# Redesigning a minibinder around a glutamate pair on a bacterial uracil-DNA glycosylase

## The glutamate helix and its surroundings

Two neighbouring glutamates on an exposed helix gave this site its character: both were negatively charged, yet greasy residues lay close by on the same helix. The target was a bacterial type-4 uracil-DNA glycosylase, an enzyme that removes uracil from DNA, and the binder was a 63-residue minibinder. All structures and changes in affinity described here were computed; none was measured in the laboratory.

Target sequence: MELGCRASSWTDVLDLSDLPHCTRCQLSTTRQRVVVGSGPARATLVVVGEAPGRSEDEGGEPFVGRSGQLLTRLIVDELHLEREDYFITNVVKCRPPANRTPTAVEIATCRPWLEEQLALFSRALVLGVGNTAGRALFGYRGSLASVRGRVFATGVARGLVTFHPAAALRGGPSVVEMMREDLQRLRELRETS

Starting design: QPPFRLTPEQRIRVLLYAYASGDEEILEDVAERYFSPEVWERARNAKDDAEVRRIAEEYLASQ

Co-folded model of the target and the binder:
Amino acid sequence: MELGCRASSWTDVLDLSDLPHCTRCQLSTTRQRVVVGSGPARATLVVVGEAPGRSEDEGGEPFVGRSGQLLTRLIVDELHLEREDYFITNVVKCRPPANRTPTAVEIATCRPWLEEQLALFSRALVLGVGNTAGRALFGYRGSLASVRGRVFATGVARGLVTFHPAAALRGGPSVVEMMREDLQRLRELRETS
Amino acid sequence: QPPFRLTPEQRIRVLLYAYASGDEEILEDVAERYFSPEVWERARNAKDDAEVRRIAEEYLASQ
Repeated sequence: MELGCRASSWTDVLDLSDLPHCTRCQLSTTRQRVVVGSGPARATLVVVGEAPGRSEDEGGEPFVGRSGQLLTRLIVDELHLEREDYFITNVVKCRPPANRTPTAVEIATCRPWLEEQLALFSRALVLGVGNTAGRALFGYRGSLASVRGRVFATGVARGLVTFHPAAALRGGPSVVEMMREDLQRLRELRETS
Repeated sequence: QPPFRLTPEQRIRVLLYAYASGDEEILEDVAERYFSPEVWERARNAKDDAEVRRIAEEYLASQ
């Protein structure tokens, strides 16, 4: 039995709060479980998606479905970070019914959890994945295409946005290449900070 | 939509989370970013969560 070396999991810290049992918004009535997030306590990259999908809701781990696997591969390719090297979470922690986009009220109600998570990663850059996540994180208006490449900063987060990998699964190689460009920009930002 | 900004109670909770992690680098980063170097020194020497909360509350009341 190996003792003392906790593979540092952010979920262990967050189990000291009410997040896994949260009932703040209506998504709590339809989820199977709260998907808090996972990754190392000292991550220098935090990936923020929109919401848990079916696989994530069933398993409790973020980004385990098809689109999450694509993103994981792109991050290995461009940032040389394995799945366990960064922290992953979503703007809302509970699966919306039928995988619909979370409503503005649901996002606003869940937002304090995201704020507190991001505050604990004071040395990390944040990657917003998809327009819903990016707008929730950084407050911009307009399309993802119009803001790609910009470095955003808030009181708890600094980073970039890229397309949701689901868009790449639909849009093919050109969307994948744009996501690679965004990740290359993030690598440059990590190297110069 | 406005940039993220923590409320005073959220700042206290974040400090408590950092303390509970057992990781002094996380505690230092959070304490210095959202409080002060003095709060960092007091929090690292605190014996329990209740003392950390008192330290944070005293700091915020002094602002």

The glutamates were the target's E115 and E116. In the starting model, the binder's first helix lay over them, with Q10, R13, V14 and Y17 all reaching E116. The N-terminal loop placed F4 in a mostly hydrophobic patch formed by the target's L114, L118, L137 and V156. The second helix and the turn before it faced two target arginines, R42 and R123, with the acidic residues D23, E25 and D29. Each round below altered this design or its successor, and "the parent" means the best design up to that point.

## The N-terminal loop and the first helix

The first round combined R5S in the loop with R11K in the first helix. R5 had only brushed the target's E115, and R11 had touched nothing consistently. Predicted affinity was higher, and the double mutant became the parent. Neither S5 nor K11 formed a steady contact with the target, so the contacts did not explain the gain or show which mutation mattered.

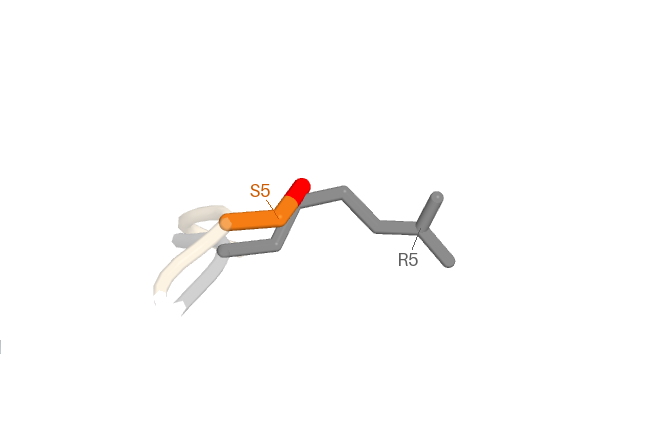
R5S in close-up, with the old side chain gray and the new one orange; target residues would be blue, but none lies close enough to be drawn. In every panel, a dashed line is a polar contact in that particular model; the text counts only contacts that most of the models share.

The second round tested F4V alone. F4 sat in the loop against the target's R111, L114, E115, L118, L137 and V156, while its backbone hydrogen-bonded to the backbone of G155. The result was a large predicted loss, and the parent was kept. The model gave no reliable placement for V4. Valine's smaller side chain probably filled too little of the hydrophobic patch.

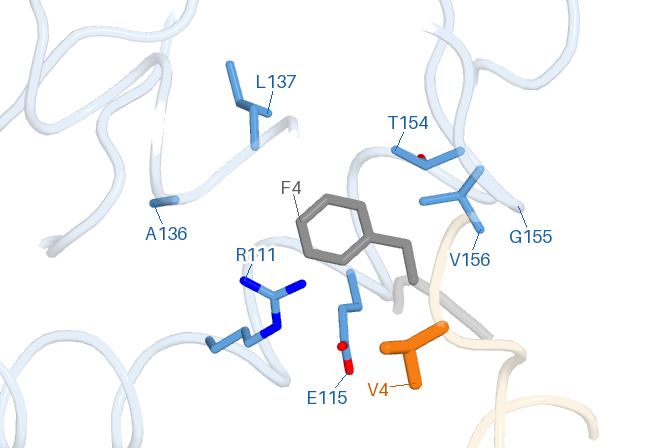
F4V laid onto the parent's pose, with target residues R111, E115, A136, L137, T154, G155 and V156.

Round three paired Y17A with A18L, both in the first helix. Y17 packed against the target's L16, E116 and L120 and hydrogen-bonded to E116; A18 made only slight contact with L120. Predicted affinity was far lower, leaving the parent unchanged. Neither new residue could be placed with confidence. Alanine may have been too small to cover the surface beneath Y17, although A18L was never tested separately.

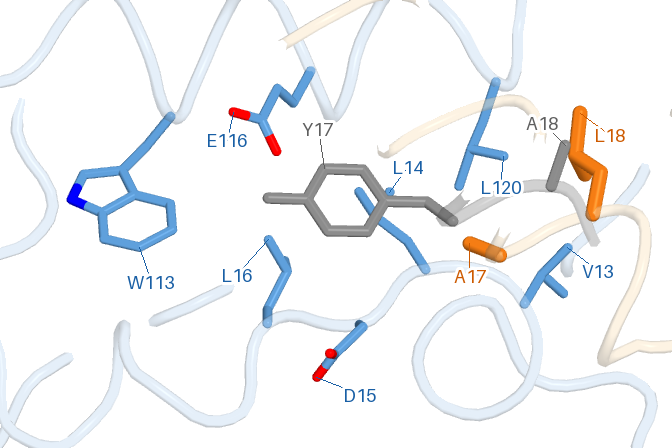
Y17A and A18L in close-up, with target residues V13, L14, D15, L16, W113, E116 and L120.

In round four, Q10H was the only mutation. From the first helix, Q10 hydrogen-bonded to both E115 and E116 of the target and packed against the latter. The change brought a large predicted loss, so Q10 stayed. The position of H10 was too uncertain to read its contacts. Histidine's rigid ring may have been a poor substitute for the flexible, amide-tipped chain that had served both glutamates.

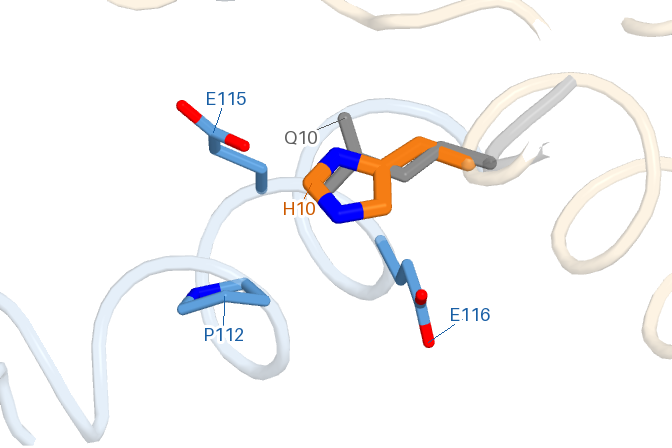
Q10H in close-up, with target residues P112, E115 and E116.

Round five joined Q10R to Y17K, replacing the residue that bonded to both glutamates and the tyrosine that packed on L16, E116 and L120. Predicted affinity again fell far below the parent's, and the pair was dropped. No dependable contacts emerged for R10 or K17. Positive charge should attract glutamates, but that evidently was not enough here; a charged lysine beside the target's leucines may have been part of the problem. The two effects could not be separated.

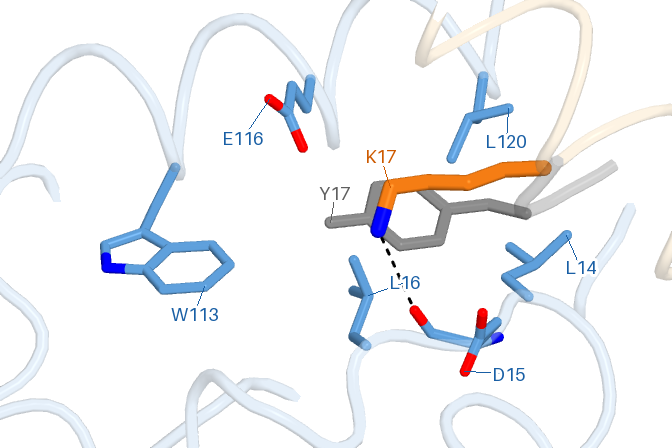
Y17K in close-up, with target residues L14, D15, L16, W113, E116 and L120.

The sixth round combined F4L in the loop with V14F in the first helix. F4 still occupied its hydrophobic patch, and V14 packed against the target's E116, A119 and L120. Together they produced a large predicted loss, and the parent remained in place. Neither replacement had a trustworthy position in the model. Phenylalanine's extra bulk may have fitted poorly at position 14, but this pairing could not assign blame.

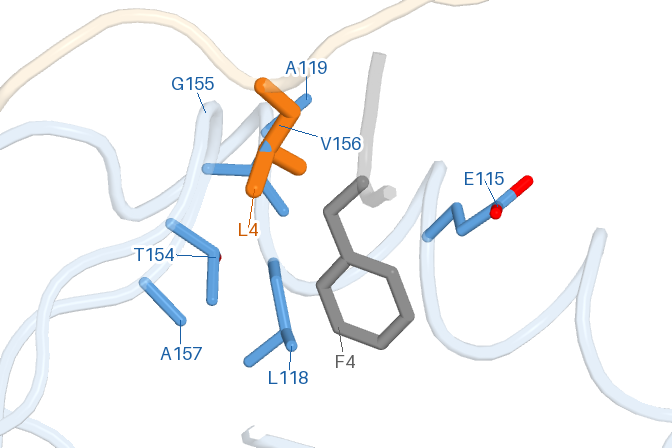
F4L laid onto the parent's pose, with target residues E115, L118, A119, T154, G155, V156 and A157.

## The second helix

Round seven made a single mutation, R33K. R33 lay in the second helix, where its side chain hydrogen-bonded to the backbone of the target's G155. Predicted affinity rose, and K33 was carried forward. The lysine merely grazed S122 and G155, while F4 gained packing against T154. That extra packing may have helped, but the contacts offered no clear account of why losing a hydrogen bond was favourable.

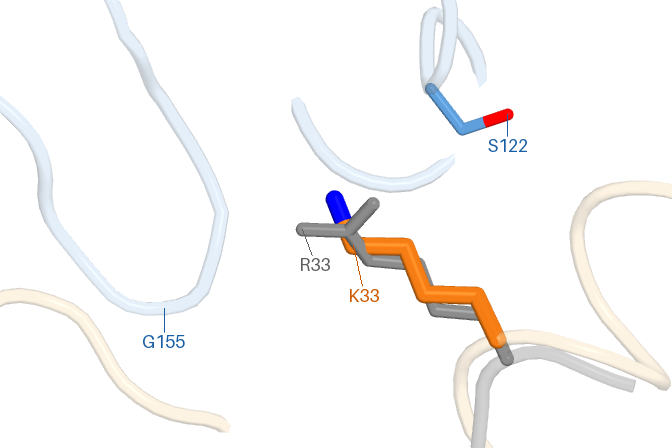
R33K in close-up, with target residues S122 and G155.

Next came E28R, also alone and in the second helix. E28 had no steady contact with the target. This charge reversal gave another predicted gain, and R28 joined the parent. Since R28 made no steady contact either, the interface did not reveal the cause.

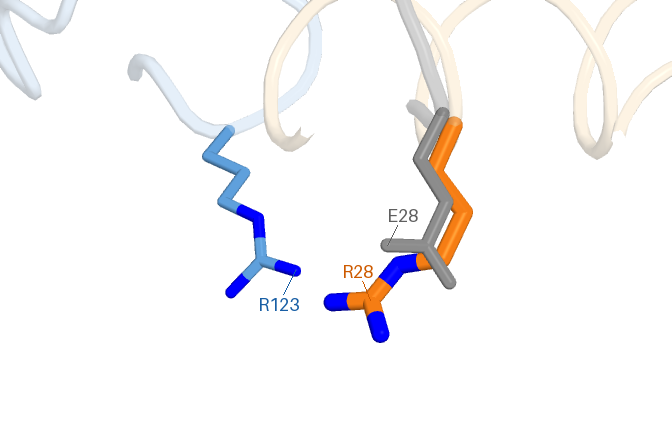
E28R in close-up, with target residue R123.

## The hydrophobic patch, the glutamates and R123

Round nine brought together F4L and Y17V. By now F4 packed against the target's R111, L114, E115, L118, L137, T154 and V156, as well as making its backbone bond to G155. Y17 still packed on L16, E116 and L120 and hydrogen-bonded to E116. Predicted affinity was higher, and both mutations entered the parent.

L4 kept the backbone bond and most of the packing, giving up L114 and L118. V17 lost the bond to E116 but packed against L14 and L120. Elsewhere, the backbones of P2 and S5 gained hydrogen bonds to R111 and E115, respectively, and L6 reached A119, while P3 lost T154. The new backbone bonds may have offset the lost tyrosine bond; how much each mutation contributed remained unknown.

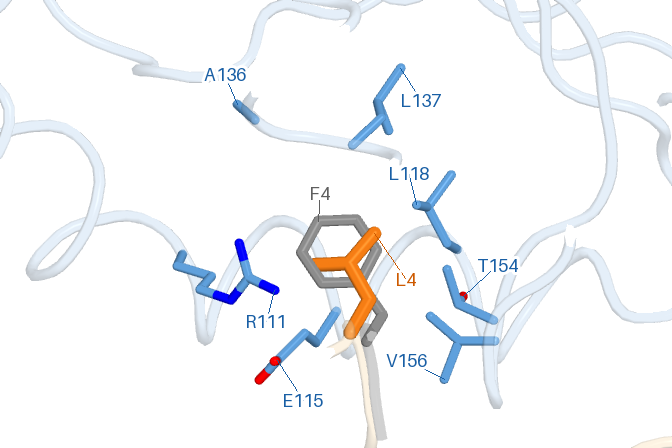
F4L in close-up, with target residues R111, E115, L118, A136, L137, T154 and V156.

The tenth round tried Q1Y with Q10N. Q1, at the start of the loop, had brushed the target's R111. Q10 now bonded through its side chain to the backbone of P112 as well as to E115 and E116, and packed on E116. The outcome was a large predicted loss, and the parent stood. Y1 gained packing against I107, R135 and A136, but N10 retained only its packing on E116. Asparagine's shorter side chain probably could not maintain the hydrogen bonds, though Q1Y may also have contributed.

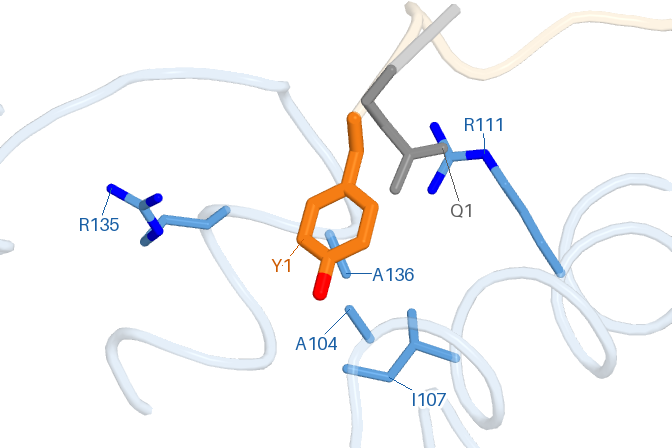
Q1Y in close-up, with target residues A104, I107, R111, R135 and A136.

Round eleven coupled L4M with D29S. L4 packed against the target's R111, E115, L137, T154 and V156 and kept its backbone bond to G155; D29, in the second helix, formed a salt bridge with R123. Predicted affinity was far lower, so neither mutation was adopted. The model could not settle where M4 or S29 belonged. Serine carries no charge to pair with R123, a likely cost, but the share due to L4M was unresolved.

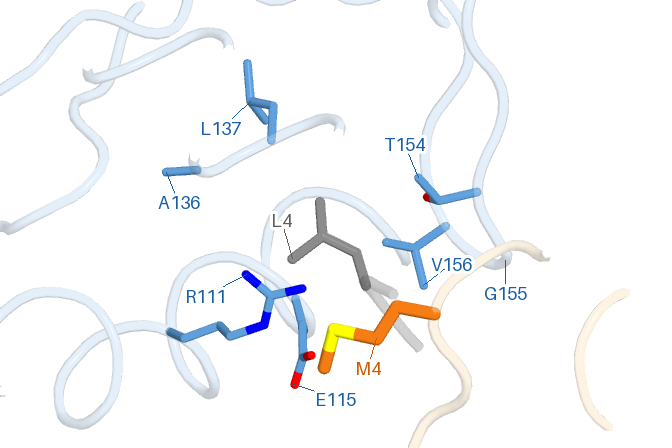
L4M laid onto the parent's pose, with target residues R111, E115, A136, L137, T154, G155 and V156.

## The R42 edge and the V13 surface

In round twelve, E25Y changed one residue at the start of the second helix. E25 packed against the target's R42 and formed a salt bridge with it. The mutation led to a predicted loss, and E25 was retained. Y25 still packed on R42, but without a negative charge it could not replace the salt bridge, which probably accounted for the decline.

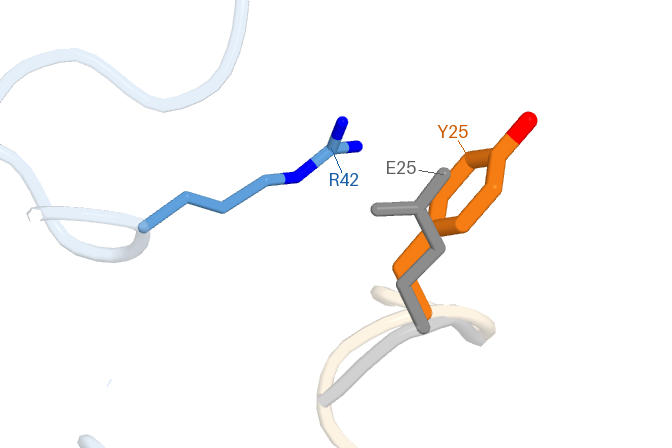
E25Y in close-up, with target residue R42.

Round thirteen tested S21V near the end of the first helix, where S21 packed against the target's V13. Predicted affinity was lower, and the parent held. V21 preserved that contact; V17 also reached V13, and P3 regained T154. However, V17 and I26 both lost L14. Valine's added bulk may have disturbed this neighbouring packing, outweighing the new contacts.

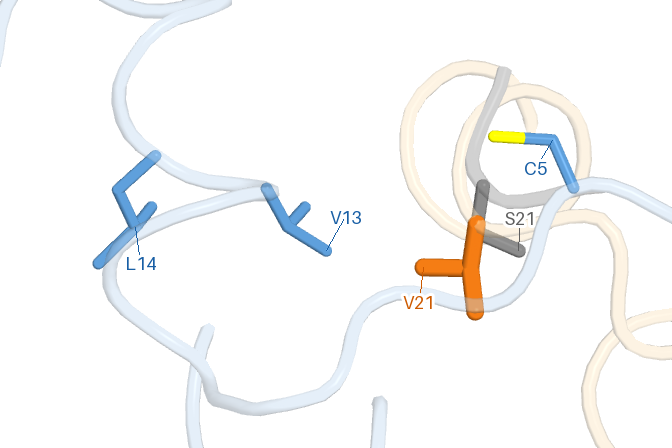
S21V in close-up, with target residues C5, V13 and L14.

## The G155–V156 loop

Round fourteen replaced K33 with glycine. K33, in the second helix, made only light contact with the target's S122, G155 and V156. K33G caused a large predicted loss and was not kept. G33 had no steady contact at all. Those light touches seemed too minor to explain the whole drop; glycine also tends to loosen helices, which may have contributed.

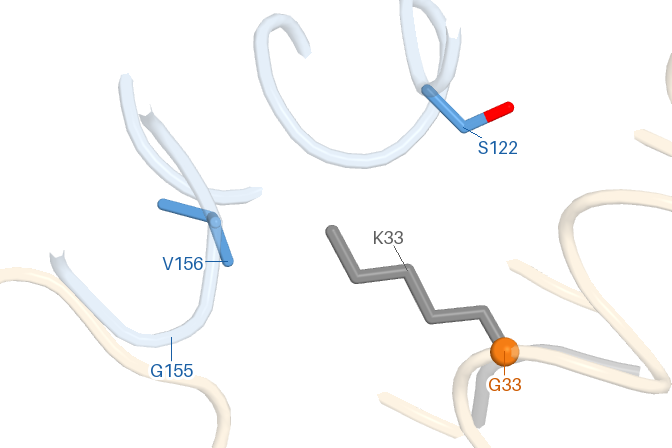
K33G in close-up, with target residues S122, G155 and V156.

Round fifteen introduced two tryptophans into the loop, Q1W and L6W. Q1 had slight contact with the target's R111, while L6 packed against E115, A119 and V156. The pair suffered a large predicted loss, and the parent survived.

W1 packed on F138 and T154; W6 covered L6's old contacts, added E116 and hydrogen-bonded to E115. Yet the whole binder shifted. E25 gained a salt bridge with R123 and I26 reached the target's W10, but R13 came near the like-charged R24, P2 lost its backbone bond to R111, and L4 lost its packing on R111 and E115. The tryptophans' bulk may have forced this shift, though neither was tested alone.

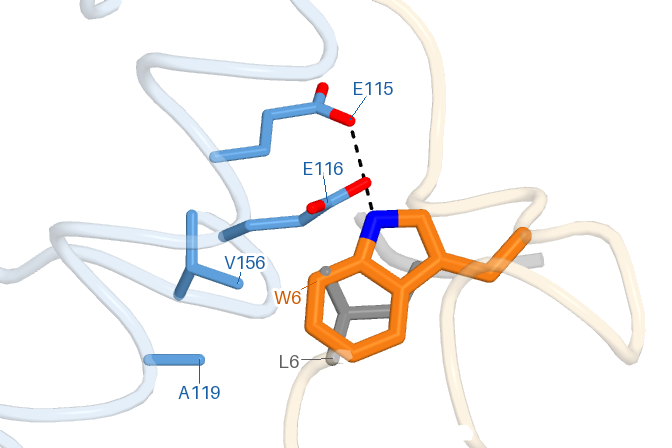
L6W in close-up, with target residues E115, E116, A119 and V156.

The overall best was therefore the design from round nine, carrying F4L, R5S, R11K, Y17V, E28R and R33K. Its predicted affinity was far higher than the starting design's, and its interface was modelled with confidence.

Final design: QPPLSLTPEQKIRVLLVAYASGDEEILRDVAEKYFSPEVWERARNAKDDAEVRRIAEEYLASQ

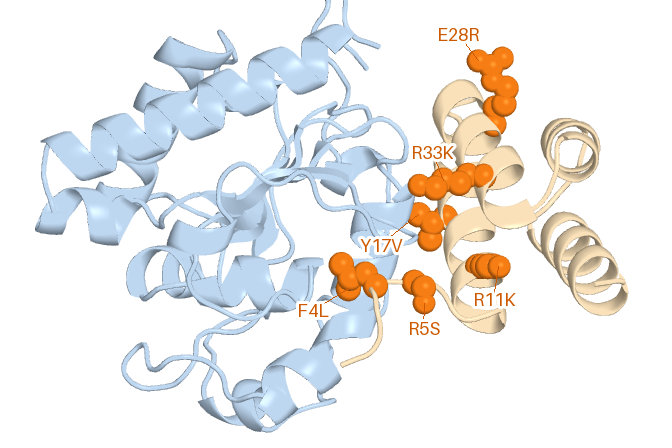
The whole final complex, with the target pale blue, the binder pale orange and the side chains that differ from the start shown as orange spheres.

## What this target wants from a binder

For the patch around L137 and V156, the predictions favored a medium-sized hydrophobic residue at binder position 4. Leucine served in the best design and phenylalanine in earlier parents, whereas valine alone was costly. Methionine failed only alongside D29S, so its own effect is uncertain. Leucine at position 6 also suited this area; tryptophan there was tested only in a losing pair.

Facing E115 and E116, glutamine at position 10 had the strongest support. Histidine alone brought a large predicted loss, and arginine and asparagine appeared only in losing pairs. A positive charge should therefore not be assumed to improve on a well-placed amide. Nearby, valine was favored at position 14 and, in the best design, at position 17, where it packed against L14 and L120. Bulk at 14, and alanine or lysine at 17, remain doubtful rather than individually excluded.

Opposite R42, a negative charge at position 25 was favored over an aromatic ring. D29 offered the same kind of match to R123, though its loss was never isolated. At position 21, small serine was preferred to valine. At 33, lysine outperformed arginine, while glycine was poor; at 28, arginine was favored over glutamate for reasons the contacts do not show.

P2, R13, D23, I26, V30 and Y34 also contributed contacts in the final model, but none was mutated, so their importance is inferred from structure alone. Overall, the predictions favored compact hydrophobic packing, a preserved amide at the glutamates and acidic residues facing the arginines, while advising caution with added bulk, even when it creates new contacts.